Antibody Binder Design against the UPF0250 Protein EYN54_08210

The target is UPF0250 protein EYN54_08210 from Methylococcales, and the sequence shown may be one domain of it. The binder is an antibody Fv, with a heavy chain variable domain (HC) and a light chain variable domain (LC). Residues are numbered sequentially along each chain as shown.

Target: MTEHTSLLDFPCSFALKVVGHSSPTLKDTVLTIIQNHVAEIDKSTVKSRPSKNGKYTALTVTIVATSQVQLDAIYHDLTDCDAIVMAL

Starting design, HC and LC: VH: EVQLVESGGGLVQPGGSLRLSCAASGFTDDDPVTHWVRQAPGKGLEWVASIFAEFDDISYADSVKGRFTISADTSKNTAYLQMNSLRAEDTAVYYCARGNEGDGHRLFHRNYMGYWGQGTLVTVSS VL: DIQMTQSPSSLSASVGDRVTITCRASQSLGFLLAWYQQKPGKAPKLLIYSASTLGSGVPSRFSGSRSGTDFTLTISSLQPEDFATYYCQQGGANFRATFGQGTKVEIK

This is the structural model for those sequences.
Amino acid sequence: MTEHTSLLDFPCSFALKVVGHSSPTLKDTVLTIIQNHVAEIDKSTVKSRPSKNGKYTALTVTIVATSQVQLDAIYHDLTDCDAIVMAL
Amino acid sequence: EVQLVESGGGLVQPGGSLRLSCAASGFTDDDPVTHWVRQAPGKGLEWVASIFAEFDDISYADSVKGRFTISADTSKNTAYLQMNSLRAEDTAVYYCARGNEGDGHRLFHRNYMGYWGQGTLVTVSS
Amino acid sequence: DIQMTQSPSSLSASVGDRVTITCRASQSLGFLLAWYQQKPGKAPKLLIYSASTLGSGVPSRFSGSRSGTDFTLTISSLQPEDFATYYCQQGGANFRATFGQGTKVEIK
């Protein structure tokens, strides 16, 4: 199958993947950032996976994204956070 | 002073194997992701493989999947690319690249490649 | 997979010219795109990440922008050292770091 051109159709389910330095506060920090832009997050659905030596934690936070402006704002705020190493 | 040094390139016959190494030095923290990117003579950049060793997260380009294996030895700060079943179209300069170290969180995304080695040539020819 | 299509494939320009290179992604990933410069015989150099953020030591004549899935690299006043090949690279969510095919900027 060759390529297909597509754009996100909002609203849509979007999985935000974030890696940060492991700490007791990382999950709350990430959720606080995302919640500034998203009406509700079901915290019970947040997935967390520690790295092999425990230095990093990978979080998957699934949201209902409503616009590209919203997603851009979330990524900008995640990028500015010192506790976060990567956002996918 | 940050350095990435590739080694292990050379001339090999089709069907043969080579193992490339990417030795990192001068990094003040473990960089989380190492990439291999190749460039055939006169052609563009082609991403080959990436590894985030702390999570065993590995990805390959479709063109090499099943033939190449990326790995890392974090105790030696070295990544490897095992290349099997080599073909003429695998002829390229192979670069290793890493996200960042000098200002960590500013090269925020795992796919950005702030540091590059100088490359090692792999020639696959009869 | 996300496809990255660059245009033009090559261009000729003079010192002092404003140069614009475009990269189109096959899917919207927000601002997750990088630009690289490569001179003959050298490794690529990161110019811009996150669509518009300048890499370390990159001159301010380079800028990047996004409109939807179209990303633009602009060199406001081309200098002799800017004759090179430029690549876009998607920084998407799936750990795949695909590059556009490149745009060669040549001296006129």

Every structure and every binding outcome described here is computed; nothing has been measured in a laboratory.

The target offers a mixed site. Its strands supply a greasy surface that includes V19, Y56, A58, V85, M86, A87 and L88, with the charged residues K17 and R49 close by. The loop residues S51, K52, N53 and K55 add polar and positively charged groups, and a helix contributes Q68, D72, Y75 and T79. In the starting design, HC F55 is the center of the second heavy chain loop, lying against target V19, R49, P50, S51, Y56, T57 and A58, while its backbone hydrogen-bonds to R49. HC F52 sits beside it on V19, Y56 and M86. HC D56 and HC D57 form salt bridges with target K52 and R49. From the third heavy chain loop, HC F108 covers a patch around V85 and M86. On the light chain, LC S28 meets L8 and Q68, LC F31 rests on D72 and Y75, and LC R66 forms a salt bridge with D72.

The first design carries two heavy chain replacements, F52Y and H105R. It is a poorer predicted binder than the starting design, which remains the incumbent. HC F52 touches target V19, Y56 and M86; Y52 keeps only M86. HC H105 has just a loose contact with T79, D82 and I84, and R105 has no lasting one. The backbone of HC A53 gains a hydrogen bond to K52, which does not make up the difference. A likely reason is that tyrosine's added hydroxyl suits this greasy spot less well than plain phenylalanine, though H105R may contribute.

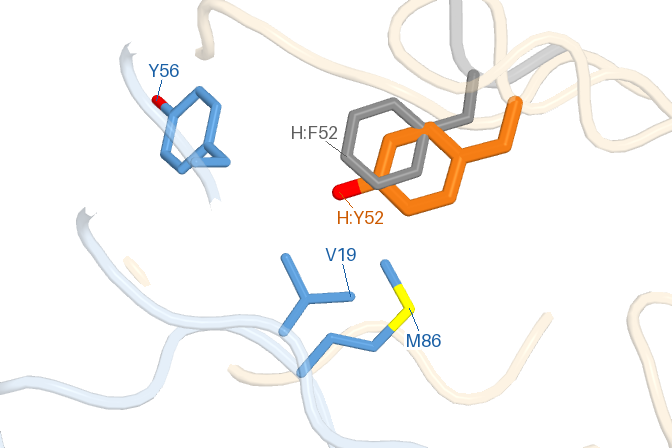
Close-up of HC F52Y with target residues V19, Y56 and M86; the old side chain is gray, the new one orange and the target's residues blue. Here and below, any dashes link polar atoms that lie close in one sampled model; the discussion ignores those that don't recur across predictions.

The next design pairs HC F55I with HC D56P. It ranks lower in predicted binding than the incumbent, which stays in place. F55 is the broad aromatic contact described above, and D56 holds target K52 through opposite charge. The model does not place either new residue reliably, so their contacts cannot be read. Isoleucine is greasy but lacks an aromatic ring, and proline has no charge to offer K52. Either loss could plausibly account for the result, and the pair cannot be separated.

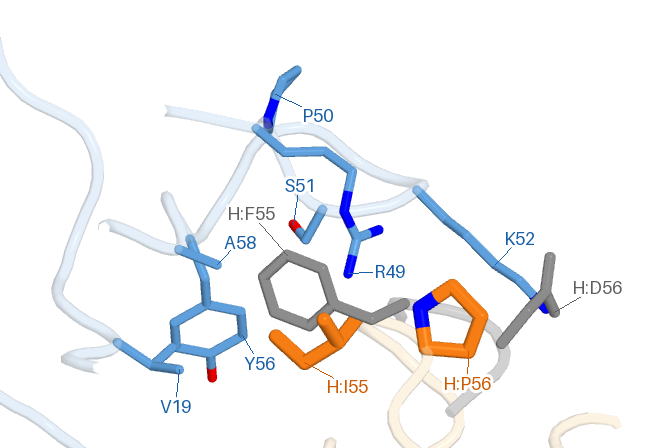
Close-up of HC F55I and HC D56P with target residues V19, R49, P50, S51, K52, Y56 and A58.

Next come HC F108S and LC L29I. Predicted affinity is about level with the incumbent, so the replacements are not carried forward. On paper this is surprising. F108 lies across target L78, T79, I84, V85, M86 and A87, while S108 only grazes V85 and M86. LC position 29 has no lasting target contact with either side chain. The backbone of HC A53 again gains a hydrogen bond to K52, but the contacts do not explain why so much lost surface costs so little. A large contact area, it seems, is no guarantee of a large predicted contribution.

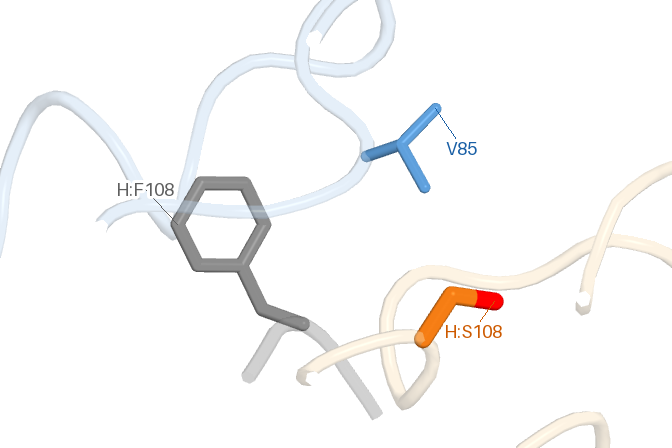
Close-up of HC F108S with target residue V85, the old binder laid onto the new pose.

The following design combines HC F55Y with HC D56Q. The predicted loss is large, and the incumbent stands. Tyrosine keeps the aromatic ring of F55 but adds a hydroxyl, and glutamine is close in size to aspartate but carries no charge for target K52. Neither new residue has a dependable modelled position. The inference is that the F55 site tolerates added polarity poorly, although the lost charge at position 56 may share the blame.

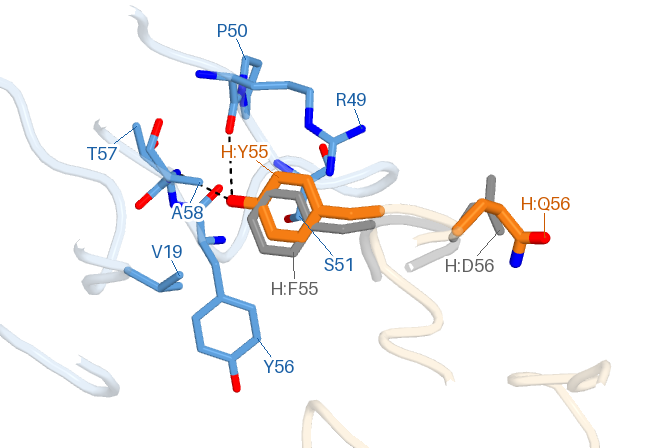
Close-up of HC F55Y and HC D56Q with target residues V19, R49, P50, S51, Y56, T57 and A58.

HC D57G and LC S28Q are tried together next. The pair is predicted to be harmful, and the incumbent is kept. HC D57 forms a salt bridge with target R49. Glycine has no side chain and cannot replace it, which is the clearest candidate for the loss. LC S28 lies against L8 and hydrogen-bonds to Q68; the longer Q28 is not placed with confidence, so its part in the result stays open.

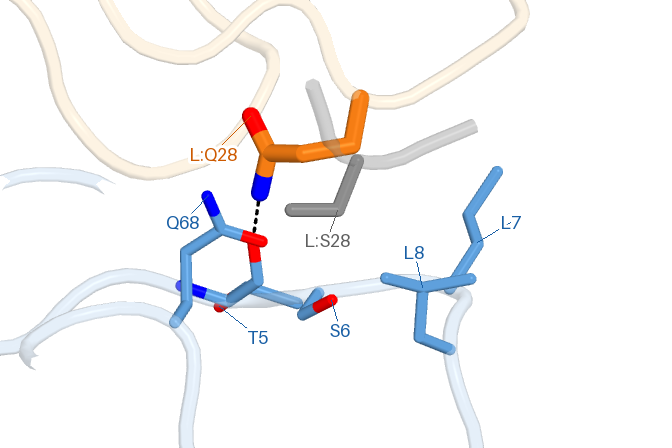
Close-up of LC S28Q with target residues T5, S6, L7, L8 and Q68.

Another design makes the replacements HC E54A and LC G30A. It is a better predicted binder and becomes the incumbent. E54 has a rich set of polar contacts: hydrogen bonds to target S51 and N53, along with a backbone-to-backbone hydrogen bond with K52 and contact with Y56. A54 gives up the side chain hydrogen bonds but keeps the backbone pairing and the touch on Y56. On the light chain, G30 is only loosely near Q68 and D72, whereas A30 rests on Y75. The polar contacts of E54 therefore appear dispensable, but the two replacements arrive together and the gain cannot be assigned to either.

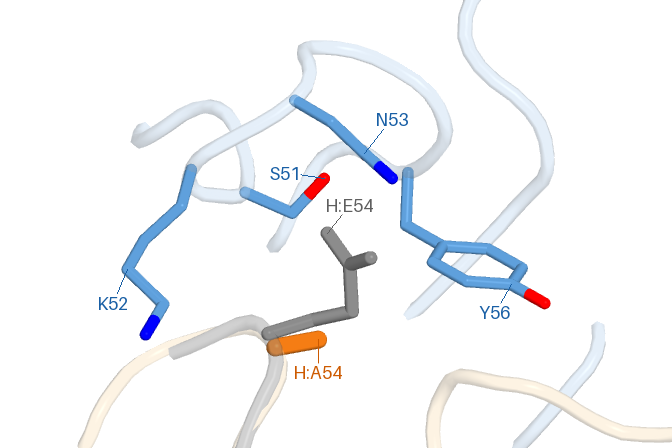
Close-up of HC E54A with target residues S51, K52, N53 and Y56.

HC F55N and LC F95Y are then introduced into this new incumbent. The result ranks far lower in predicted binding, and neither is kept. F55 still covers its seven target residues, and LC F95 lies on L88. Neither replacement is modelled in a trustworthy position. Asparagine is small and polar, so it probably cannot fill the space of a phenylalanine ring among greasy neighbors. LC F95Y may add to the loss.

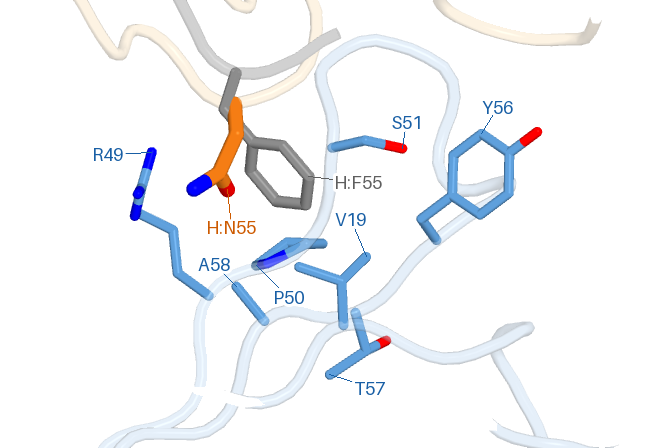
Close-up of HC F55N with target residues V19, R49, P50, S51, Y56, T57 and A58, the variant laid onto the earlier design's pose.

The next pair is HC F52V and HC D56L. Predicted affinity is far lower, and the incumbent is unchanged. F52 here touches target V19 and M86; the smaller V52 reaches nothing steadily. D56 forms a salt bridge with K52, while L56 has only a fleeting contact with it. Valine's small size and leucine's lack of charge are both plausible causes, and the design does not tell them apart.

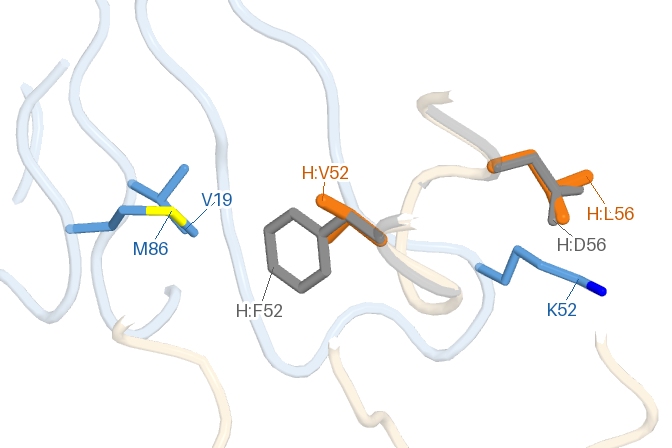
Close-up of HC D56L and HC F52V with target residues V19, K52 and M86.

HC D30N and HC D57G follow. Together they make a much poorer predicted binder, so the incumbent holds. D30 forms a salt bridge with target K55, and N30, similar in shape but uncharged, keeps only a slight contact. D57 loses its salt bridge with R49 for a second time, as G57 has nothing to reach with. HC F55 also loses its contact with P50. The likeliest reading is that removing two negative charges facing a positively charged stretch of target is costly.

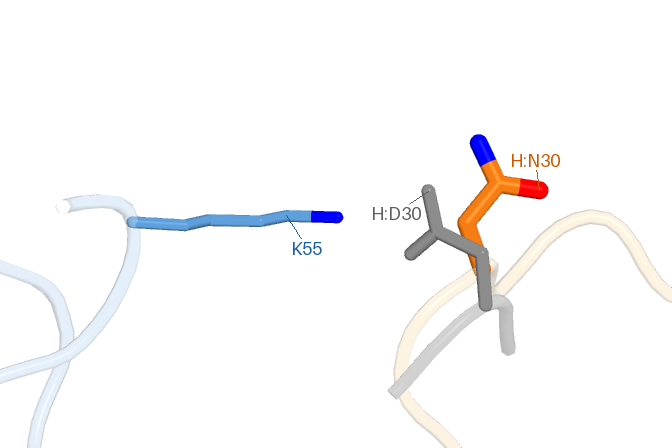
Close-up of HC D30N with target residue K55.

Now HC A53S is combined with HC F55T. This design shows a large predicted loss, and the incumbent remains. S53 gains a backbone hydrogen bond to target K52. T55 keeps the backbone hydrogen bond to R49 and a contact with S51, but the rest of the F55 surface is gone. New contacts appear elsewhere: HC D57 with K17, HC F108 with A87 and LC F31 with T79. They do not rescue the design, which suggests that threonine is too small to replace the phenylalanine ring.

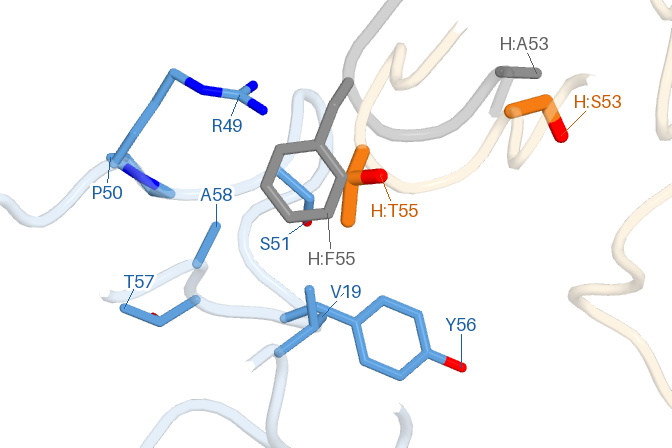
Close-up of HC F55T and HC A53S with target residues V19, R49, P50, S51, Y56, T57 and A58.

The next design carries HC D57W and LC L29F. It ranks higher in predicted binding and takes over as the incumbent. D57 gives up its salt bridge with target R49, and W57 instead lies against V19, A58 and L88. LC F29 makes a light contact with L8 where L29 made none that lasted. HC D29 and HC R110 gain hydrogen bonds to Y56, while LC F31 loses H76 and LC F95 loses L88. A large aromatic side chain plausibly suits the greasy strand surface, but LC L29F could also be responsible for the gain.

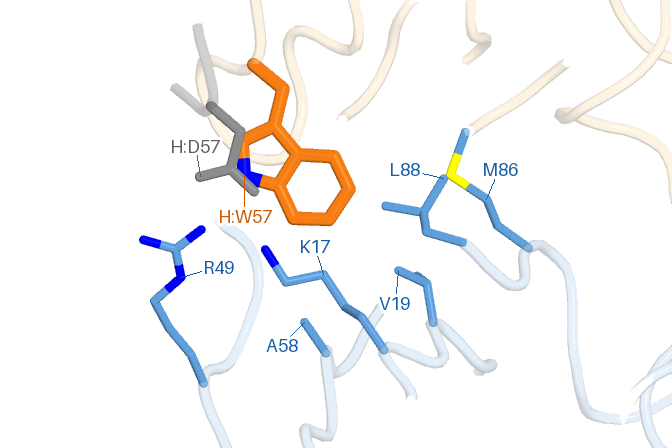
Close-up of HC D57W with target residues K17, V19, R49, A58, M86 and L88.

HC W57D, which restores the earlier aspartate, is now tested alongside HC L107A. The predicted outcome is roughly even with the incumbent, and the tryptophan stays. D57 regains its salt bridge with target R49 and loses the greasy contacts of W57. A107 rests on T79, where L107 has no lasting contact, and LC F95 regains L88, while HC R110 no longer lies against Y56. This tempers the previous lesson: aspartate and tryptophan may serve position 57 about equally well by different means, unless L107A is hiding a difference.

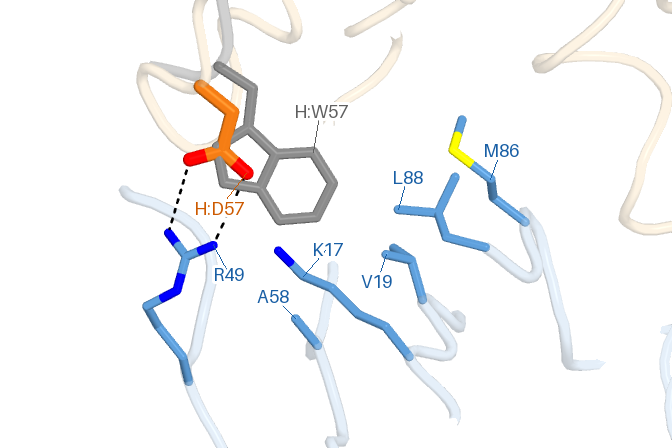
Close-up of HC W57D with target residues K17, V19, R49, A58, M86 and L88.

HC A53S returns, this time with HC A54P. The predicted change is a gain, and this design becomes the incumbent. S53 has only a marginal contact with target K52, where the backbone of A53 had a hydrogen bond. P54 keeps both the backbone-to-backbone hydrogen bond with K52 and the contact with Y56. Around them, HC D31 trades a hydrogen bond to N53 for one to Y56, LC R66 settles on D72, and HC D29 and HC R110 lose their hydrogen bonds to Y56. Proline's rigid ring may help hold the loop in shape, though the effect of A53S is not isolated.

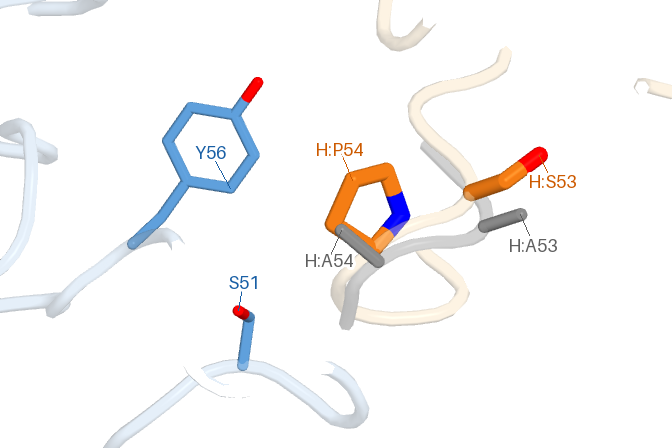
Close-up of HC A54P and HC A53S with target residues S51 and Y56.

HC G102L and HC G114A are the next replacements. Both are predicted to be essentially neutral, taken together, and the incumbent is retained. Neither position has a lasting target contact before or after. The salt bridge between HC D30 and target K55 disappears from the model, as does the contact of LC R66 with D72, without a matching drop in rank. The simplest inference is that side chains lying away from the target have little direct influence.

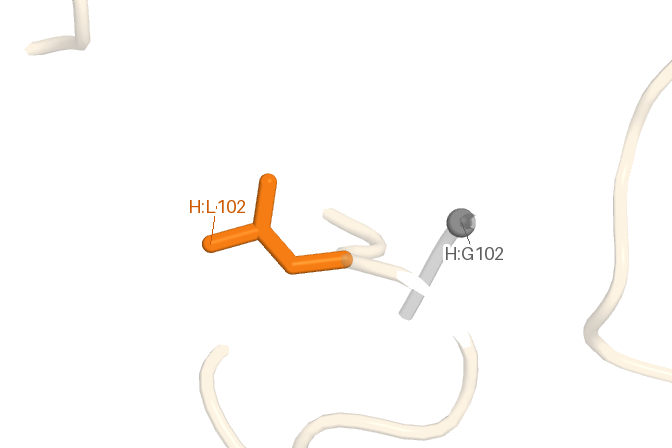
Close-up of HC G102L, with no target residue close enough to be drawn.

A further design combines HC F52L with LC L32F. It is a far poorer predicted binder, and the incumbent survives. F52 touches target Y56 and M86, whereas L52 keeps only M86. LC F32 lies on Y75 just as L32 does. HC D31 also loses its salt bridge with K55 and its contacts with Y56. Leucine is greasy but not aromatic, which may be why it falls short here, though LC L32F cannot be excluded as a contributor.

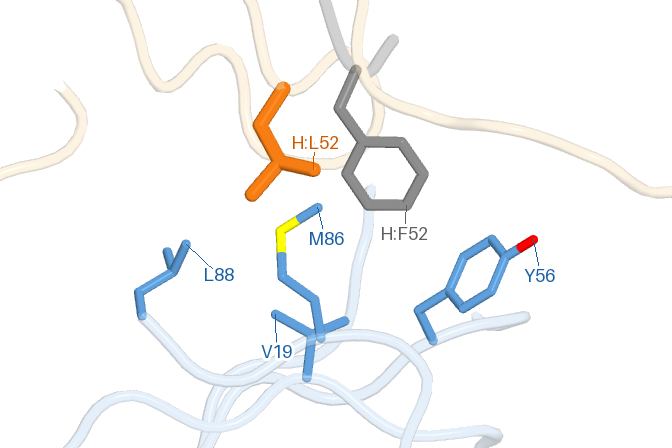
Close-up of HC F52L with target residues V19, Y56, M86 and L88.

The best design overall is therefore the one that introduced HC A53S and A54P. Relative to the start it carries HC A53S, E54P and D57W with LC L29F and G30A, and its predicted gain over the start is large.

Final design, HC and LC: VH: EVQLVESGGGLVQPGGSLRLSCAASGFTDDDPVTHWVRQAPGKGLEWVASIFSPFDWISYADSVKGRFTISADTSKNTAYLQMNSLRAEDTAVYYCARGNEGDGHRLFHRNYMGYWGQGTLVTVSS VL: DIQMTQSPSSLSASVGDRVTITCRASQSFAFLLAWYQQKPGKAPKLLIYSASTLGSGVPSRFSGSRSGTDFTLTISSLQPEDFATYYCQQGGANFRATFGQGTKVEIK

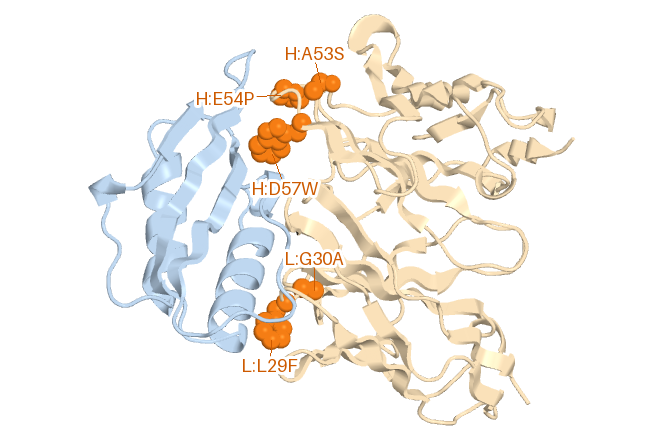
The whole final complex, with the target pale blue, the binder pale orange and the side chains that differ from the start shown as orange spheres.

What this target wants from a binder, according to the predictions, is an aromatic anchor in the second heavy chain loop, framed by negative charge. At HC 55 they favor phenylalanine: isoleucine, tyrosine, asparagine and threonine all rank lower, each with a companion replacement. HC 52 also favors phenylalanine over tyrosine, valine and leucine, with the same reservation. At HC 56, aspartate facing target K52 is the safer choice, since every design that removes it does worse, but always alongside a change at HC 52 or 55. Aspartate at HC 30, facing K55, looks useful but is tested only once, in company.

HC 57 accepts either aspartate, for target R49, or tryptophan, for the greasy strands; glycine is best avoided. HC 54 does not need glutamate's polar side chain, and proline, which keeps the backbone pairing with K52, sits in the best design. On the light chain, phenylalanine at 29 and alanine at 30 accompany predicted gains without being proven their cause. HC F108 appears more replaceable than its many contacts imply. The predictions thus favor protecting the two phenylalanines and the nearby charges first, and exploring the loop positions around them second.